# Reading a minibinder interface on a Caenorhabditis SCP domain protein

The starting design was a helical minibinder of 90 residues, set against an SCP domain-containing protein from Caenorhabditis.

Target sequence: MKPLLLVFLFVFSAVSADELDKFNNLRRGFAKSNAMPDMWELTSSKELLDIASHIECPTKPGANWRFFYLNGGKNARDYDNFLIEWFKKFEKTNASVVTAQVKEWEKGTAYFLEYVNPIQTKLACVDKQCTIESTDLNIKINYRRMCLFGPNNYLGMTMPIDEKSGKVPGSKCGPNGKNNDGLCVPK

Starting binder: MKRTKKEIIKRIQLELAEFLHELFGDDDDDDDYFERLFRDEDFDLEEFFDLEISDEALEALDERLDEDPEDLIFKLFEFLKDGFFFLFDQ

Predicted structure:
């Protein structure tokens, strides 16, 4: 009888310091550009990492987390600013449609809005093959990484996003928070 | 008119480029990166986004471009935009 090779494939895909900094730099920039007073800094989460490691793709938001996927294609680039600017332009042109569309997205992933969701304070990412299909277009896209955001399972931003709200980034961090250059951090 | 797979993909890429041009125009030169990318003769949409598209699906998309290009390109961009989130540490 052949010996059974018991290989436990541990996906050790904790968020790197560089990756965490990229998420937080985007969140800071988004808060400053959109006058958001309550954007929290993300920190890595062992609890979310454990959850992410057991999730099957595709998934839906959990009780204490939301998610999105990262593409594994070639020519890796940081395009976060492009997609945010596209969304803001689309939102201004199609406000009522966008409001309804964001509510539908909230039932699954809200895409780029996930990582600018101000109420999240925790992040975990895992390498995971996730194939997503559009049945209308009959196209599949292959993602290679999944990130979870917690502890909230909803979007805590007002739509449409109002750049001219007059609010000061990092000015409304609650009783247990303080401003760190436009992001809320624990006191 | 009968198009090859490569011609259909190039047609889609050019429509996406035009869509992005209409959204951003000349107001922000940095935002025309994807327009230039989609117009590049060596660009491969399937490889860039790690897509799987059958020949039958491409032919159906080509027919939809003839019928209602604005609707198709909007839906296609909506589906593809998540693919712009690449691995940060590459």
């Amino acid at each position: 009888m052949k010996p059974l090779l018991l290989v436990f494939l541990f996906v050790f895909s904790a968020v790197s310091a560089d990756e965490l900094d990229k998420f937080n730099n985007l969140r800071r920039g988004f808060a400053k550009s959109n006058a958001m007073p309550d954007m929290w800094e993300l920190t890595s989460s062992k609890e979310l990492l454990d959850i992410a490691s057991h999730i099957e793709c595709p998934t839906k938001p959990g009780a204490n987390w939301r998610f999105f996927y990262l593409n594994g294609g070639k020519n890796a680039r940081d395009y976060d600013n492009f997609l945010i600017e596209w969304f803001k332009k689309f939102e201004k042109t199609n406000a009522s449609v966008v409001t309804a569309q964001v509510k539908e997205w909230e039932k699954g992933t809200a895409y780029f809005l996930e990582y600018v969701n101000p109420i999240q304070t925790k992040l975990a990412c895992v390498d995971k093959q996730c194939t997503i299909e559009s049945t209308d277009l009959n196209i599949k896209i292959n993602y290679r990484r999944m990130c979870l955001f917690g502890p909230n399972n909803y979007l805590g931003m007002t739509m449409p996003i109002d750049e001219k709200s007059g609010k000061v980034p990092g000015s409304k961090c609650g009783p247990n928070g303080k401003n760190n250059d436009g992001l809320c951090v624990p006191k | 008119m009968k198009r090859t797979k490569k011609e259909i993909i190039k047609r889609i890429q050019l429509e996406l480029a035009e869509f992005l041009h209409e959204l951003f125009g000349d107001d922000d030169d940095d935002d025309d990166y994807f327009e230039r990318l989609f117009r590049d003769e060596d660009f491969d949409l399937e490889e860039f986004f790690d897509l799987e598209i059958s020949d039958e699906a491409l032919e159906a998309l080509d027919e939809r471009l003839d019928e209602d290009p604005e609707d198709l390109i909007f839906k296609l961009f909506e589906f593809l935009k998540d693919g712009f989130f690449f691995l940060f540490d590459q």

Binder helices 1 to 3 lay against the target helix bearing Y79 and W86. The next binder loop paired its backbone with the target strand at K140 and N142, while binder L51, I53, L61, L76 and F79 covered a hydrophobic patch around target L137, I139 and I141. The binder's tail ran past target N71.

All structures and binding outcomes here were predicted by computer, and none was measured.

## 1. E47→A

Binder E47, in helix 3, rested against target K74. Alanine was predicted to be tolerated, and the starting sequence remained the working design. A47 formed a backbone hydrogen bond with K74, which may have offset the lost packing.

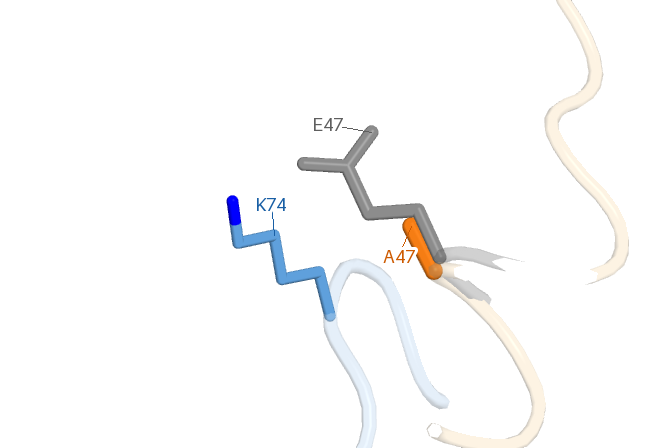
E47→A beside target K74, with the old side chain gray, the new one orange and the target blue. In every panel, a dashed line is a polar contact in that particular model; some don't hold up in repeat predictions, and the text doesn't count them.

## 2. F88→L

In the binder's tail, F88 touched target E19, K22 and F23. Predicted affinity was essentially unchanged with leucine, which was not kept. Of those partners L88 retained only E19, suggesting that the ring's wider reach mattered little.

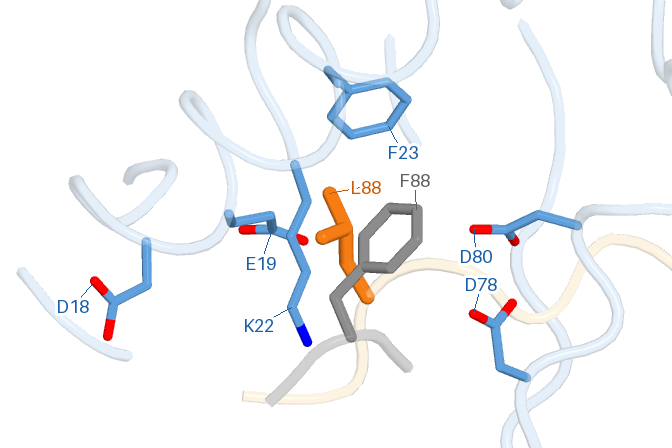
F88→L near target E19, K22 and F23.

## 3. L87→F

Binder L87, also in the tail, lay against target L70 and R145 and paired its backbone with target N71. Phenylalanine was predicted to be advantageous and entered the working design. It kept the L70 and N71 contacts but lost R145. Binder G83 gained a hydrogen bond to target N71, and binder F84 reached target F82, so the ring may have helped by resettling the tail.

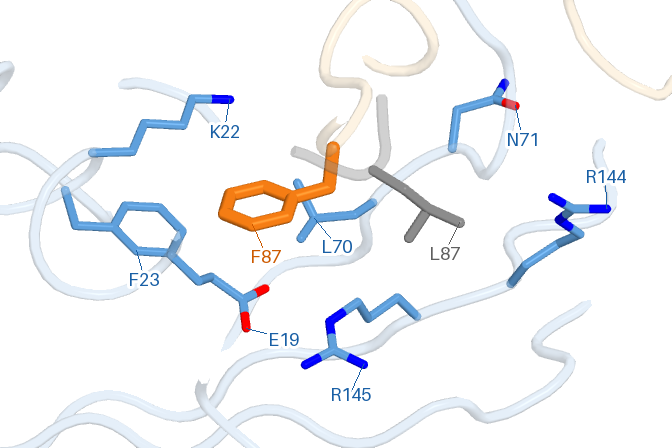
L87→F with target L70, N71 and R145.

## 4. F48→N

Binder F48, in helix 3, leaned on target Y79. Asparagine was predicted to diminish binding and was dropped. N48 only grazed target N71 and G73 to N75, and the binder shifted. The small amide probably could not replace the aromatic packing in this setting.

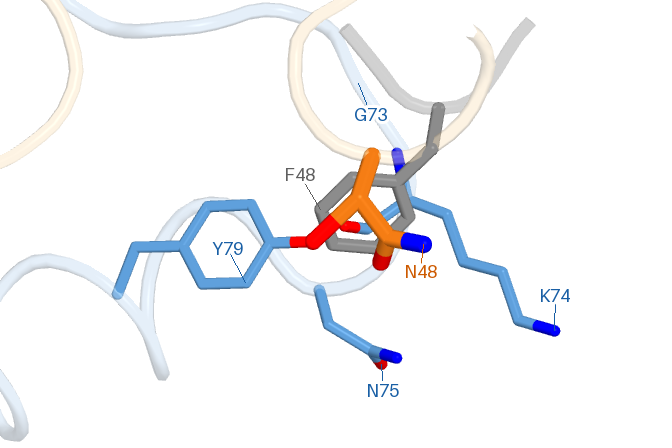
F48→N near target K74, N75 and Y79.

## 5. L51→Q

From the binder's strand-pairing loop, L51 nestled against target I139 and I141. With glutamine, predicted affinity was much lower, so leucine stayed. Q51 touched target K140 instead, the binder moved, and its D50 lost backbone pairing with target N142. A polar amide likely suited the two isoleucines poorly, loosening the loop.

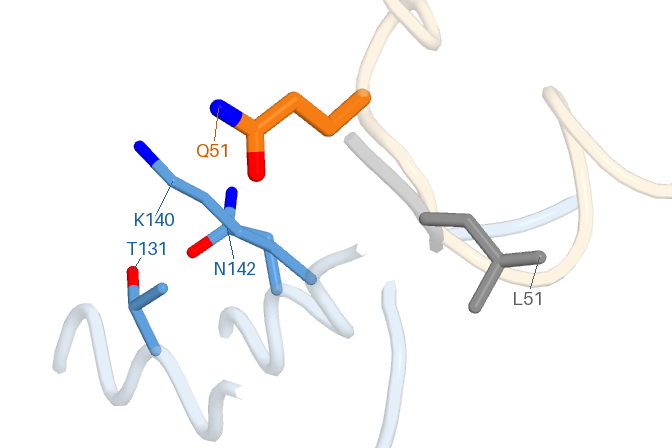
L51→Q near target K140 and N142, with the earlier binder overlaid on the new pose.

## 6. L51→E

The same binder leucine, lying on target I139 and I141, became glutamate. This mutation was predicted to be damaging and was discarded. In a shifted pose, E51 contacted target K140 and N142. It too had left the isoleucines, consistent with the cost of burying a charge among hydrocarbon side chains.

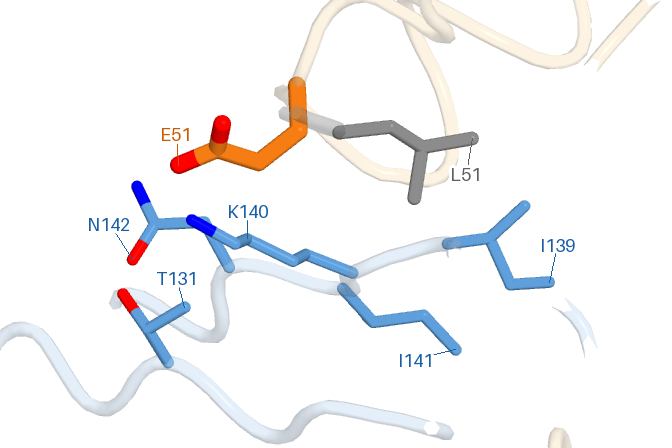
L51→E beside target I139 to N142.

## 7. K81→M

In the working design, K81 of helix 5 touched target W86. Methionine was predicted to boost binding and was carried forward. M81 contacted both target F82 and W86, and the binder repositioned, bringing its Y33 and F34 against target E85. Methionine is flexible like lysine but uncharged, which probably suited this aromatic surface.

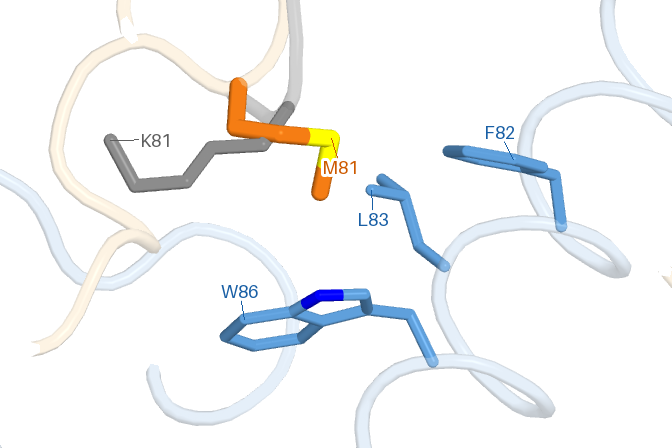
K81→M with target F82, L83 and W86, the earlier binder overlaid on the new pose.

## 8. E47→R and E52→Q

Binder E47 now formed a salt bridge with target K74. Binder E52, in the loop, paired its backbone with target K140 and hydrogen-bonded to target N142. Predicted affinity was lower for the double variant, and neither mutation was kept. R47 placed a positive charge near K74, while Q52 preserved the backbone pairing but lost the N142 hydrogen bond. Repulsion, the missing bond or both could have been responsible.

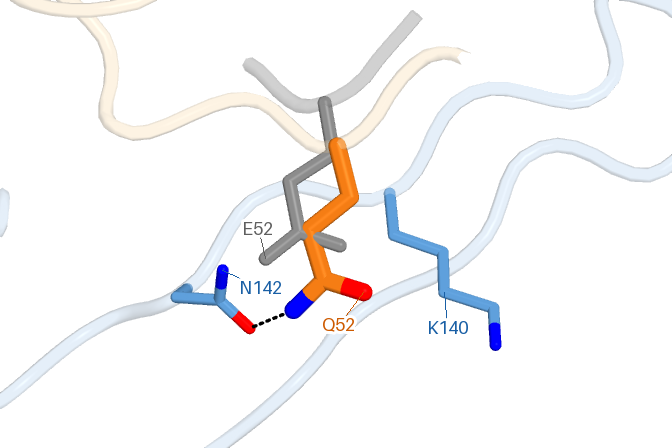
E52→Q beside target K140 and N142.

## 9. F48→N

In the repositioned binder, F48 contacted target N75, D78, Y79 and F82. Here asparagine was predicted to be severely damaging, and it was again set aside. N48 touched and hydrogen-bonded to Y79 alone, and binder E47 lost its salt bridge with target K74. The new bond apparently could not repay these losses.

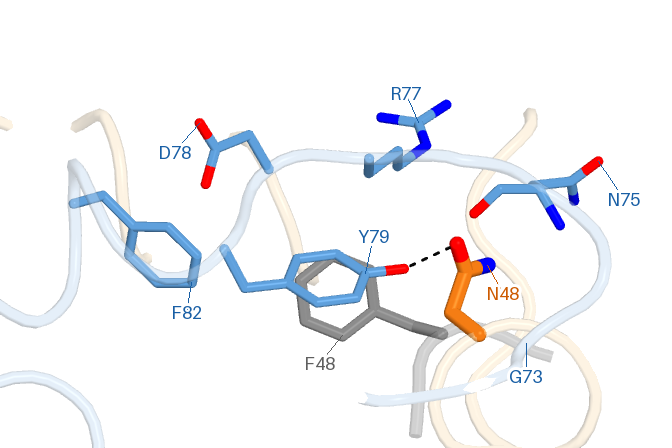
F48→N among target N75, D78, Y79 and F82.

## 10. E52→L

Leucine replaced binder E52, the loop partner of target K140 and N142. The mutation was predicted to diminish binding sharply and was rejected. The variant could not be placed reliably on the target, so contacts cannot explain the result. One possibility is that this strand edge needs a polar side chain.

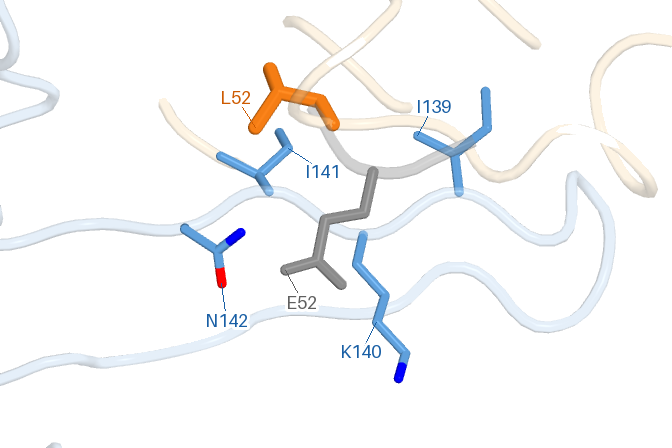
E52→L near target K140 and N142, with the variant overlaid on the earlier design's pose.

## 11. I53→V

Binder I53, next along the loop, touched target I139. Valine left predicted affinity about level, and the working design kept isoleucine. V53 still reached I139, so the extra carbon seemed dispensable.

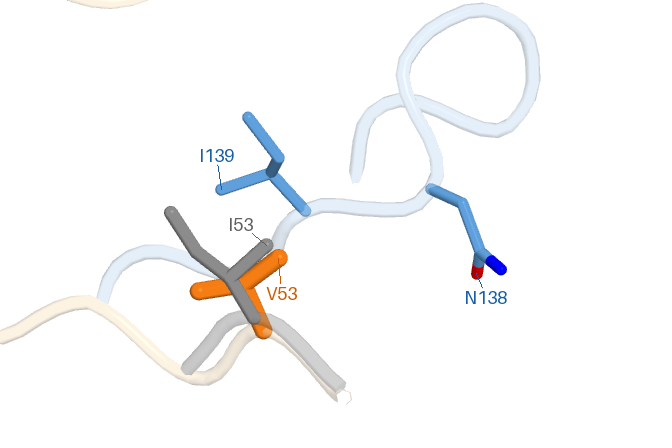
I53→V beside target N138 and I139.

## 12. F79→V and D89→H

Binder F79, in helix 5, spread across target I132, E133, S134, L137, I139 and I141, whereas D89 in the binder's tail had no lasting partner. Together the mutations were predicted to be tolerated, though they were not adopted. V79 retained S134 and I141, and H89 stayed unengaged. Binder L61 newly touched target L137, perhaps compensating for the missing ring.

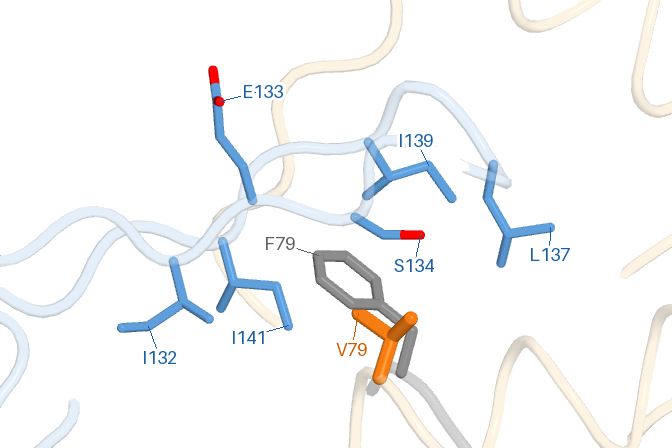
F79→V with target I132, S134, L137, I139 and I141.

## 13. L51→F

This variant put an aromatic ring where binder L51 met target I139 and I141. Predicted affinity was lower, and leucine remained. F51 touched both isoleucines, but binder L61 lost contact with I139. The ring may have crowded its neighbors, implying that shape mattered here as well as hydrophobicity.

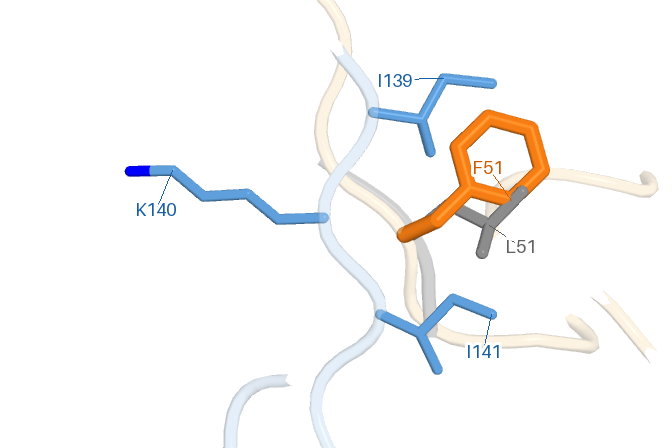
L51→F against target I139, K140 and I141.

## 14. L76→K

Binder L76, in helix 5, sat against target L137. Lysine was predicted to be damaging and was not retained. K76 still touched L137, but the binder shifted, and its F79 came away from target I132 and E133. A charge beside the hydrophobic patch probably disturbed the seating of this helix.

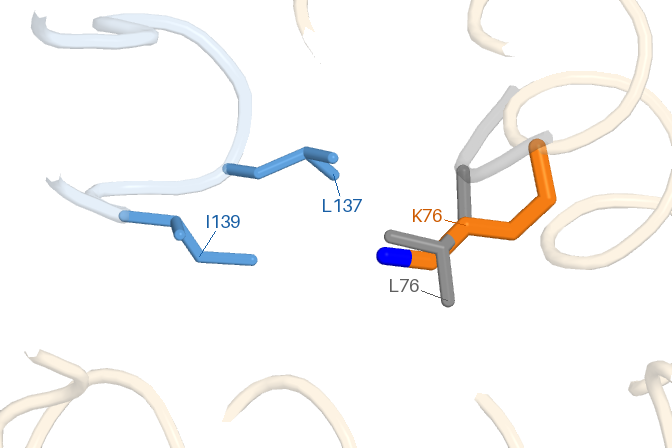
L76→K near target L137 and I139, with the earlier binder overlaid on the new pose.

## 15. F48→N and F77→L

Binder F48 lay among target N75, D78, Y79 and F82, and binder F77, in helix 5, touched target W86. The pair of mutations was predicted to boost binding, and both were kept. N48 rested on target K74 and hydrogen-bonded to D78, while L77 only brushed F82. Binder E47 gained backbone pairing with K74, and binder F24 reached target F90.

F48→N alone had been predicted to be severely damaging in this same working design, so its effect depended on position 77. The smaller leucine may have let the interface settle around asparagine. F77→L was never tried alone, leaving its independent effect unknown.

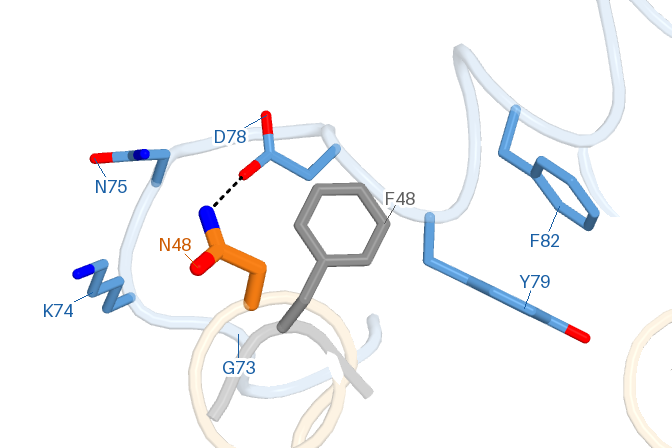
F48→N with target K74, D78, Y79 and F82.

## The final design and what the target wants

The best design was variant 15, carrying F48→N, F77→L, K81→M and L87→F. Its predicted affinity was much higher than that of the starting design, and its interface was modelled with confidence.

Final binder: MKRTKKEIIKRIQLELAEFLHELFGDDDDDDDYFERLFRDEDFDLEENFDLEISDEALEALDERLDEDPEDLIFKLLEFLMDGFFFFFDQ

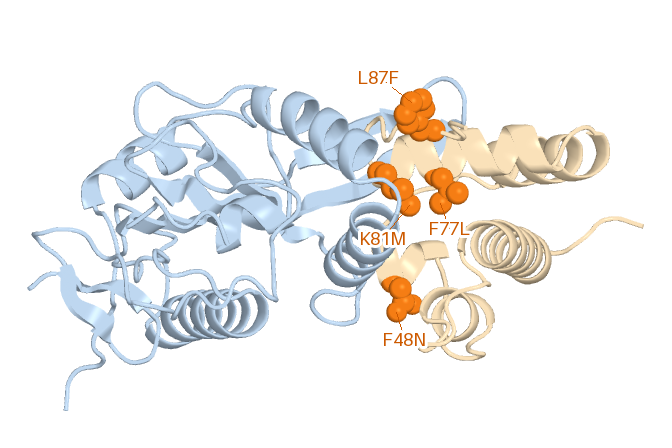
The final complex, with the target pale blue, the binder pale orange and the mutated side chains as orange spheres.

Along the target strand from I139 to N142, the predictions favored backbone pairing through binder D50 and E52, with leucine between them at position 51. Polar, charged and aromatic replacements for that leucine were all disfavored, as were leucine at binder position 52 and lysine at 76. Valine was tolerated at binder position 53 and, alongside D89→H, at 79.

On the target helix, F82 and W86 were covered by binder aromatics such as F24, Y33, F34 and F49, and the predictions preferred methionine to lysine at binder position 81. They also favored phenylalanine at binder position 87 when it was introduced, although it was not among the final contacts.

Near target K74, the predictions accepted glutamate or alanine at binder position 47 but disfavored arginine, at least when paired with E52→Q. At binder position 48, they favored keeping the aromatic ring unless asparagine came together with leucine at 77.